Substitutions in a minibinder against a bacterial sigma-54 factor interaction domain-containing protein

A loop tyrosine stands out at this site on a bacterial sigma-54 factor interaction domain-containing protein, in the company of a glutamate, a lysine and several leucines. The binder is a helical miniprotein of 75 residues.

Target sequence: MLKLVERVARSNAAVLTTGESGTGKELIARAIHHYSMRCSRAWVDLKCAMPPELLLESELFGYEKGALRGAAATKPGLLELSNTGSVFLDEIGELPPRMQVKLLSLDGEPYYRLGGTRKISVDSRVIAATNADLEKALKEGSFRRDLYHSVAQVEIKVPPLRERTADIAPLQMSAR

Starting binder sequence: MSFSEFLARYAGGMREVFYRIQKALGKPVPPEEVTEQEFVDAMREYFNGVTDPKFIEAYKQTYRAFMKAVKEEQQ

Predicted structure:
């Protein structure tokens, strides 16, 4: 596992980690960033399932001053803050369909802040995680195939802890 | 569990929101003791004062989802 992570980390390839909840997908994602050429750059993370779509959109893409009622200042989005660094998208299978379309900008295509007119482009390494059956979601059309190809250039399956007795021991010892 | 250990399970803005609650109270706050009003106030500040009714309801929905997750973890 660690040798694979180190090898994958050296590229800029988008990585999708899959596996059951609580299997350490987040730890693998952080390790990829740590061993990457971007290790000293921003690490920005987002749990795609937690916020309602309205907040998720505002978080990711930001908004201009005055674009929303009461907005006293421009708020840069998390994608903009992750520029030249890494963005971790946890539970990516939970993205609403409209958000899946907007996230095609992860390939460097420009986007706008809410209420903005200036194009923003980011160079962020994408690391994603899901416990969802994306193969089923692709077949049913609830997850976009173009987004899948954008985020799953490399796929790492993380086994449950109950199946990783040997991996657990080396990981604990390698913390040195 | 410690407040720091709890925050490690959350990402992005949620971590910052709880940090703002802790700072405003001047002490660590167990997650289960965070009130809806404290959460909503911190979310509003995090979103630069946005008062749009849809956002206020979204802050409350986020609080309810958070408290559900905290409750389930304690089981």
């Amino acid at each position: 596992m660690l040798k694979l992570v180190e090898r994958v980390a050296r590229s800029n390839a988008a990585v999708l980690t899959t596996g059951e909840s609580g299997t350490g997908k987040e730890l693998i994602a952080r390790a990829i960033h740590h061993y990457s050429m971007r290790c000293s750059r921003a690490w920005v993370d987002l749990k795609c399932a937690m916020p309602p779509e309205l907040l998720l959109e505002s978080e990711l893409f930001g908004y201009e001053k005055g674009a929303l009622r009461g907005a006293a200042a421009t708020k840069p989005g998390l994608l903009e803050l992750s520029n030249t660094g890494s963005v971790f998208l946890d539970e990516i299978g939970e993205l609403p369909p409209r958000m899946q379309v907007k996230l095609l900008s992860l390939d460097g295509e420009p986007y706008y802040r809410l209420g903005g007119t200036r194009k923003i482009s980011v160079d962020s390494r994408v690391i994603a995680a899901t416990n969802a059956d994306l193969e089923k979601a692709l077949k049913e059309g609830s997850f976009r195939r173009d987004l899948y190809h954008s985020v799953a250039q490399v796929e790492i399956k993380v086994p449950p802890l109950r199946e990783r007795t040997a991996d657990i021991a080396p990981l604990q010892m390698s913390a040195r | 569990m410690s407040f720091s250990e709890f925050l490690a399970r959350y990402a992005g803005g949620m971590r910052e929101v709880f940090y703002r609650i802790q700072k405003a109270l001047g002490k660590p706050v167990p997650p289960e003791e965070v009130t809806e009003q404290e959460f909503v106030d911190a979310m509003r500040e995090y979103f630069n004062g946005v008062t749009d009714p849809k956002f206020i309801e979204a802050y409350k929905q986020t609080y309810r989802a958070f408290m559900k997750a905290v409750k389930e973890e304690q089981q």

Nothing here is measured in a laboratory: structures are predicted, and each effect is judged from the computed interface. Each variant is made from and compared with the template, the best design so far, initially the starting binder.

With A58->S, the modelled interaction gets much weaker. The alanine, on binder helix 4, rests against target P52 and L55, whereas the serine variant cannot be placed reliably. A hydroxyl is probably costly to bury against these nonpolar side chains.

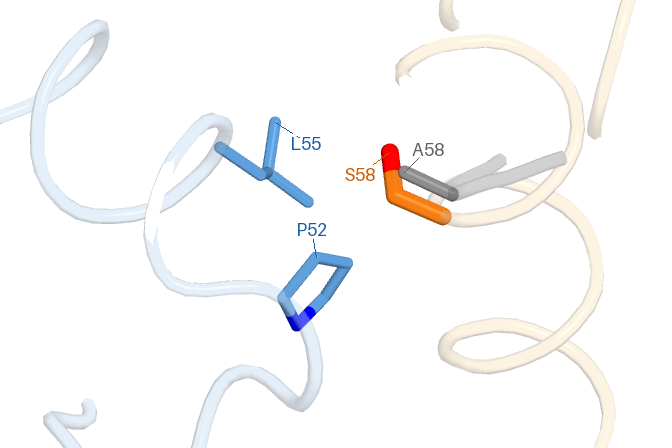
Binder A58->S beside target P52 and L55, with the old side chain gray, the new one orange and target residues blue. Only one of the repeated predictions is pictured each time, with dashes for its possible hydrogen bonds; a bond that most other predictions lack is treated as absent in the text.

Combining F47->I, V50->A and P53->Q greatly weakens the modelled interaction. In the template, F47 on helix 3 meets target L55, E59, Y63 and K75, loop residue V50 meets target Y63, L68 and A71, and P53 only grazes the target. The variant's position is uncertain. Lost nonpolar surface could be responsible, as could removal of a stiffening proline.

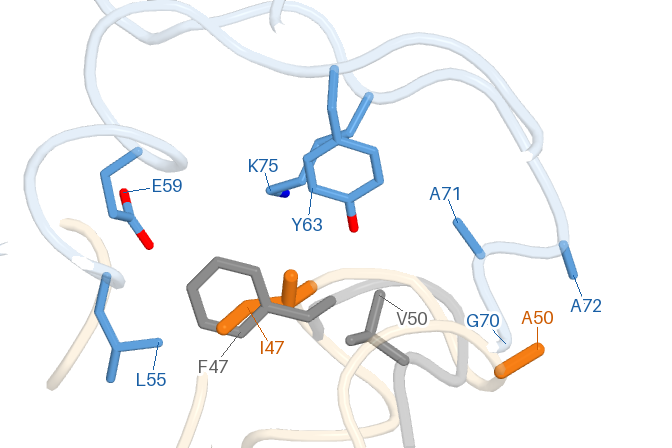
Binder F47->I and V50->A, overlaid on the template pose, near target L55, E59, Y63, A71 and K75.

N48->G makes the modelled interaction weaker. This binder loop asparagine hydrogen bonds to the backbone of target A72 and A73, while glycine merely brushes target Y63 and G70. Binder Y46 and F47 also lose packing against target K75, and F47 against target Y63, although binder T62 gains contact with target M50. Glycine may loosen the loop and unsettle its neighbours.

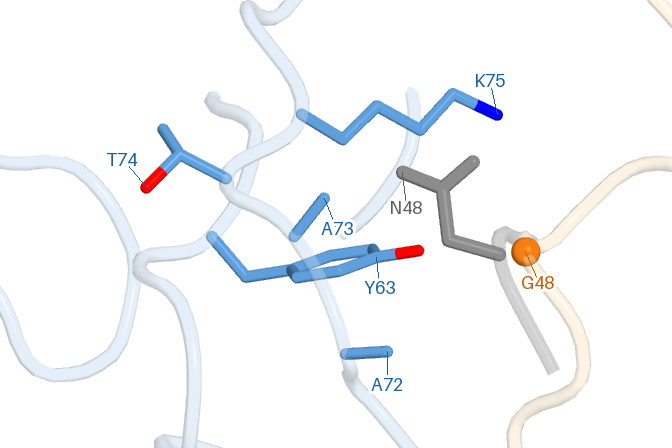
Binder N48->G with target Y63, A72, A73 and K75.

For G13->L, P53->I and K54->I together, the modelled interaction is far weaker. The original residues lie at the fringe, near target E59, R69 and L54 respectively, and the variant has no dependable placement. Such light contacts do not explain the loss.

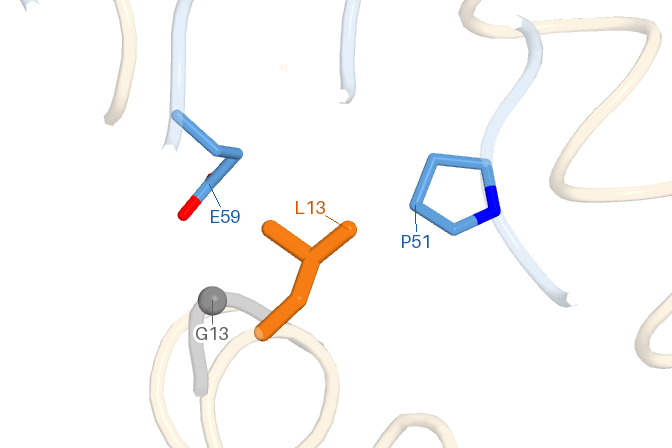
Binder G13->L, overlaid on the template pose, near target P51 and E59.

Pairing A58->M with F66->I weakens the modelled interaction sharply. Binder A58 fits against target P52 and L55, while F66, further along helix 4, hardly reaches target M50. No clear binding arrangement emerges. Considered alongside the serine variant, this suggests that position 58 suits something both small and nonpolar, though F66->I may contribute.

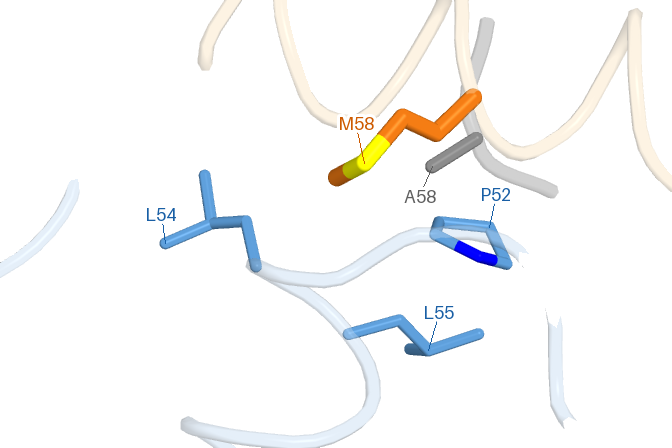
Binder A58->M with target P52, L54 and L55.

With Y10->W and T62->Y, the modelled interaction gets stronger. At binder loop position 10, tryptophan lies against target M50, as tyrosine does before it. On helix 4, threonine only skims the target, but the new tyrosine covers target M50, P51, P52 and L55. Binder F47 also gains contact with target S58. Aromatic rings pair well with proline and methionine, making Y62 a plausible contributor, although neither substitution is tested alone. Both enter the template.

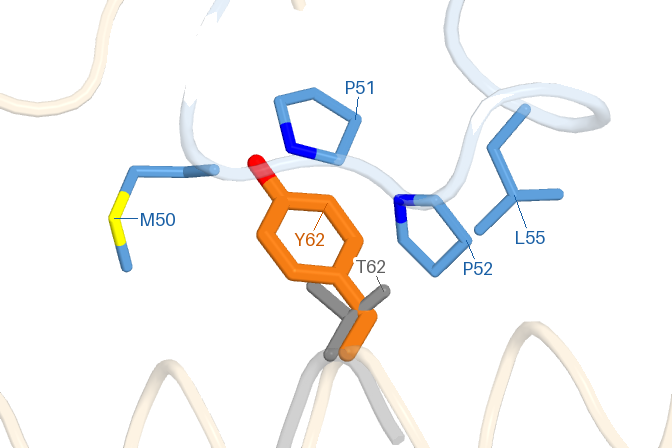
Binder T62->Y with target M50, P51, P52 and L55.

The variant carrying Y46->D, N48->H and K54->F has a much weaker modelled interaction. Template Y46, on helix 3, lies against and hydrogen bonds with target E59 and K75, N48 holds the target backbone at A72 and A73, and K54 is peripheral. The variant cannot be positioned with confidence. Aspartate removes the ring and may be repelled by target E59, but its share of the loss is unknown.

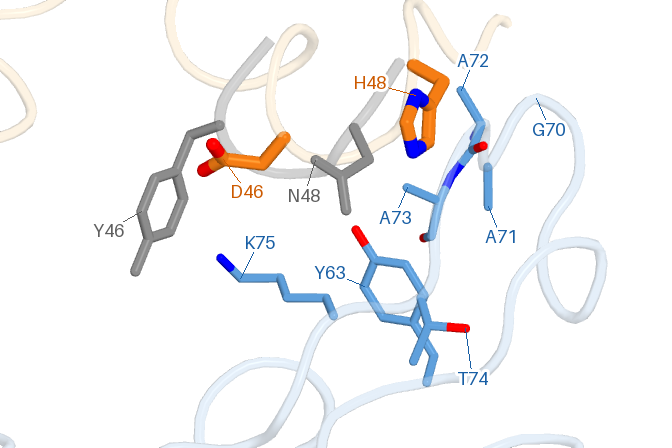
Binder Y46->D and N48->H, overlaid on the template pose, near target Y63, A72, A73 and K75.

V50->A, F55->R and Y59->T together leave the modelled interaction far weaker. On binder helix 4, F55 nestles among target L54, L55, S58 and L68, and Y59 leans on target L55; binder V50 also reaches target L68. No reliable complex is predicted. Shrinking two side chains and charging the third probably leaves this leucine patch poorly matched.

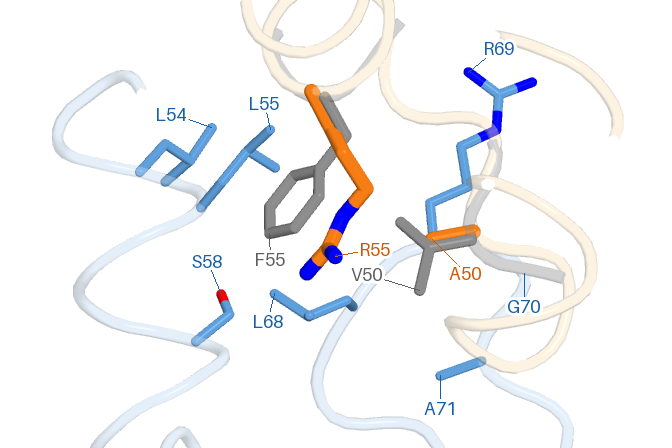
Binder F55->R and V50->A, overlaid on the template pose, near target L54, L55, S58 and L68.

After A8->M, D52->R and K54->Y, the modelled interaction weakens greatly. Binder loop residue D52 shares a backbone hydrogen bond with target R69, whereas binder A8 and K54 make only glancing contact. The variant's placement is unresolved. An arginine near target R69 might be repelled, though the other substitutions could also matter.

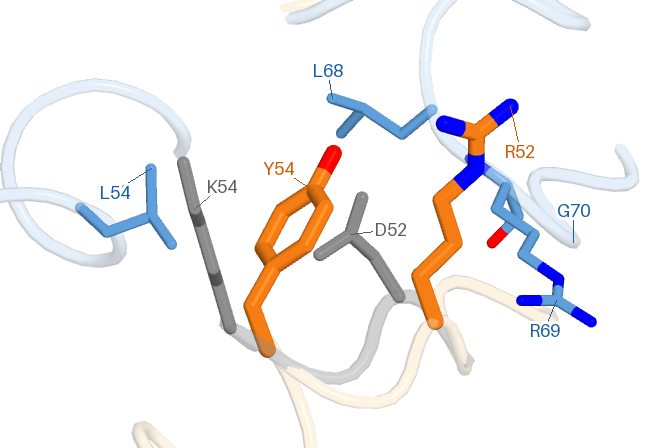
Binder D52->R and K54->Y, overlaid on the template pose, near target L54, L68, R69 and G70.

F47->Q with A65->S leaves the modelled interaction essentially unchanged. Glutamine gives up the ring's packing, keeps the backbone hydrogen bond to target Y63 and adds a hydrogen bond to target S58. Binder N48 and T51 gain hydrogen bonds to target Y63 and R69 respectively, while binder V50 loses its packing against that tyrosine. Binder position 65 remains marginal. Polar gains seem to offset the lost packing, and the template is retained.

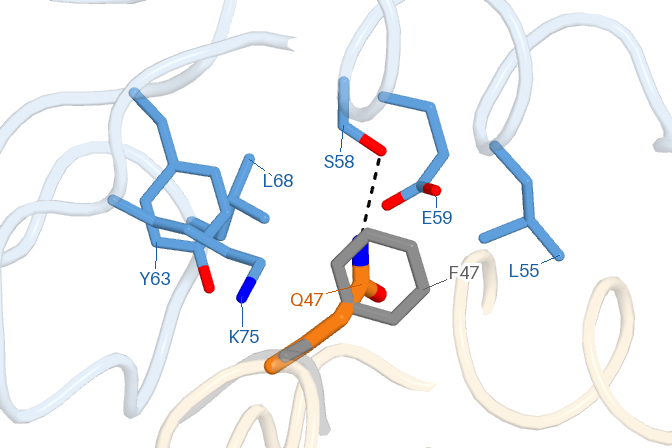
Binder F47->Q with target L55, S58, E59, Y63 and K75.

Introducing N48->Q, K54->N and F55->H makes the modelled interaction much weaker. Binder Q48 keeps the backbone bond to target A72 and reaches target K75, but lets go of A73. Binder H55 still touches target L54 and L68 and hydrogen bonds to S58, yet loses target L55. Binder position 54 stays at the edge. Poorer loop pairing and a more polar ring among the leucines may both contribute.

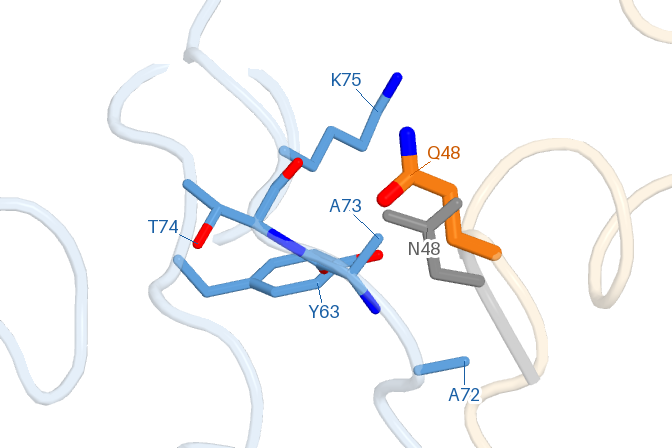
Binder N48->Q with target Y63, A72, A73 and K75.

F47->D alone strengthens the modelled interaction. Aspartate gives up the ring's contacts with target L55 and S58, but forms a salt bridge with target K75 and an additional hydrogen bond to target Y63. Binder N48 gains contacts with target Y63 and A71 as binder V50 loses them. The new polar pairings apparently outweigh the nearby negative charge of target E59. As the glutamine variant also suggests, the ring seems dispensable when hydrogen bonds replace it. D47 joins the template.

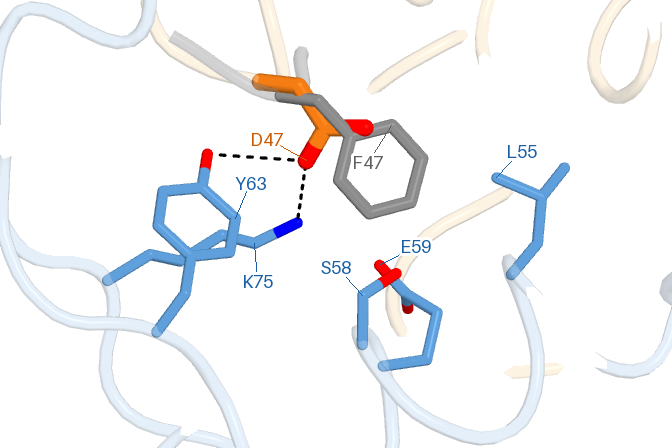
Binder F47->D with target L55, S58, E59, Y63 and K75.

Y62->Q yields a far weaker modelled interaction. The binder tyrosine spans target M50, P51, P52 and L55, and with glutamine no trustworthy placement is found. This single substitution supports the inference that a broad ring suits the patch better than a smaller polar side chain such as glutamine or threonine.

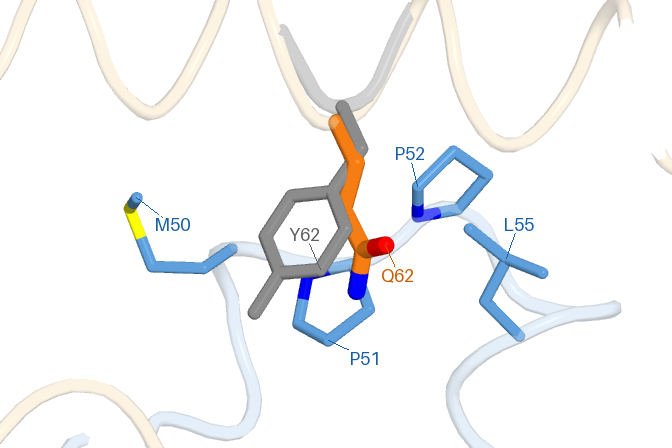
Binder Y62->Q, overlaid on the template pose, near target M50, P51, P52 and L55.

With A11->M, F18->L and L25->H, the modelled interaction becomes stronger. Binder loop residue A11 contacts only target L46 in the template, while methionine extends across target E26, D45, L46, K47, F88 and D90. The backbone of binder G13 also gains a hydrogen bond to target E59. Positions 18 and 25, on binder helix 2, make no consistent target contact before or after. The flexible methionine plausibly fills space against the target's strands, though indirect effects of the other substitutions cannot be excluded. All three are carried forward.

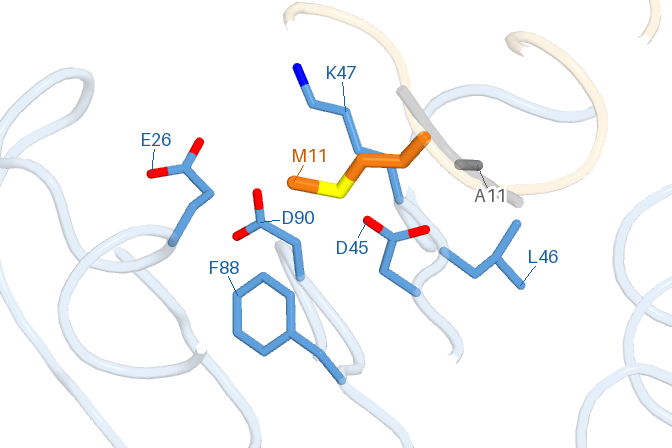
Binder A11->M with target E26, D45, L46, K47, F88 and D90.

D52->L plus F55->Y weakens the modelled interaction severely. Template D52 lies against target R69 and bonds to its backbone, while template F55 occupies the leucine patch. The variant has no well-defined position. Losing a negative charge near arginine or burying a hydroxyl among leucines could each account for this.

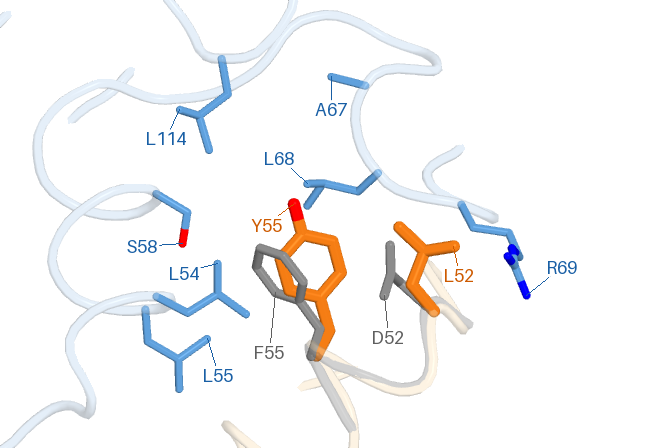
Binder D52->L and F55->Y, overlaid on the template pose, near target L54, L55, S58, L68 and R69.

When N48->S, D52->H and Q61->M are combined, the modelled interaction gets much weaker. Binder N48 hydrogen bonds to target Y63, A72 and A73, binder D52 engages target R69, and binder Q61 scarcely meets target P52. The variant's contacts cannot be predicted reliably. Serine may be too short to replace asparagine, but no substitution is isolated here.

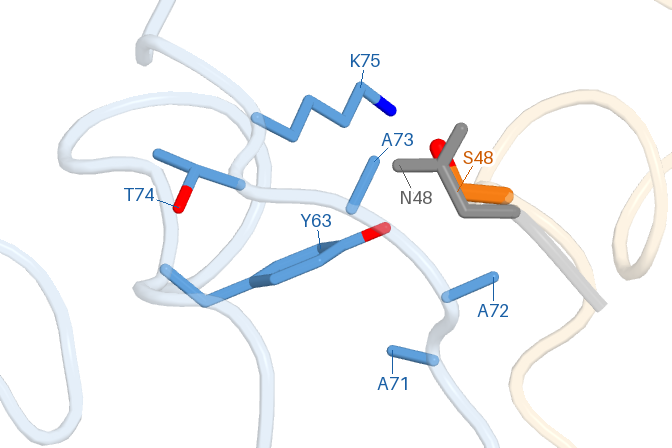
Binder N48->S, overlaid on the template pose, near target Y63, A72, A73 and K75.

The best design carries Y10->W, A11->M, F18->L, L25->H, F47->D and T62->Y. Its interface is confidently predicted, and its modelled interaction is much stronger than that of the starting binder.

Final binder sequence: MSFSEFLARWMGGMREVLYRIQKAHGKPVPPEEVTEQEFVDAMREYDNGVTDPKFIEAYKQYYRAFMKAVKEEQQ

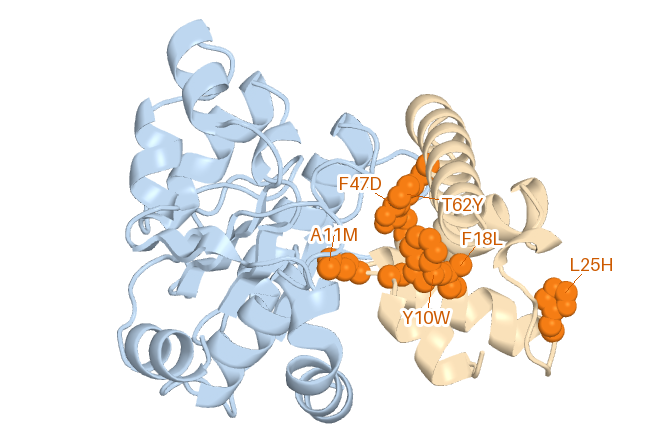
The whole final complex, with the target pale blue, the binder pale orange and side chains that differ from the start as orange spheres.

Against this target, the predictions favor nonpolar cover for M50, P51, P52, L54, L55 and L68. The binder supplies it through aromatic W10, F55, Y59 and Y62, compact V50 and small A58. A long, flexible side chain at binder position 11 appears to suit the strands around target L46 and F88, next to where binder G12 and R15 hold target D45. Around target E59, Y63 and K75, the predictions favor polar partners, with binder Y46 retained and aspartate at position 47, while binder N48, T51 and D52 pair with the target's loop backbone. Single substitutions argue against serine at binder position 58, glycine at 48 and glutamine at 62. Combined substitutions suggest, less certainly, avoiding bulk at 13 or 58, added polarity at 55, a smaller residue at 50 and replacement of Y46, N48 or D52 through K54.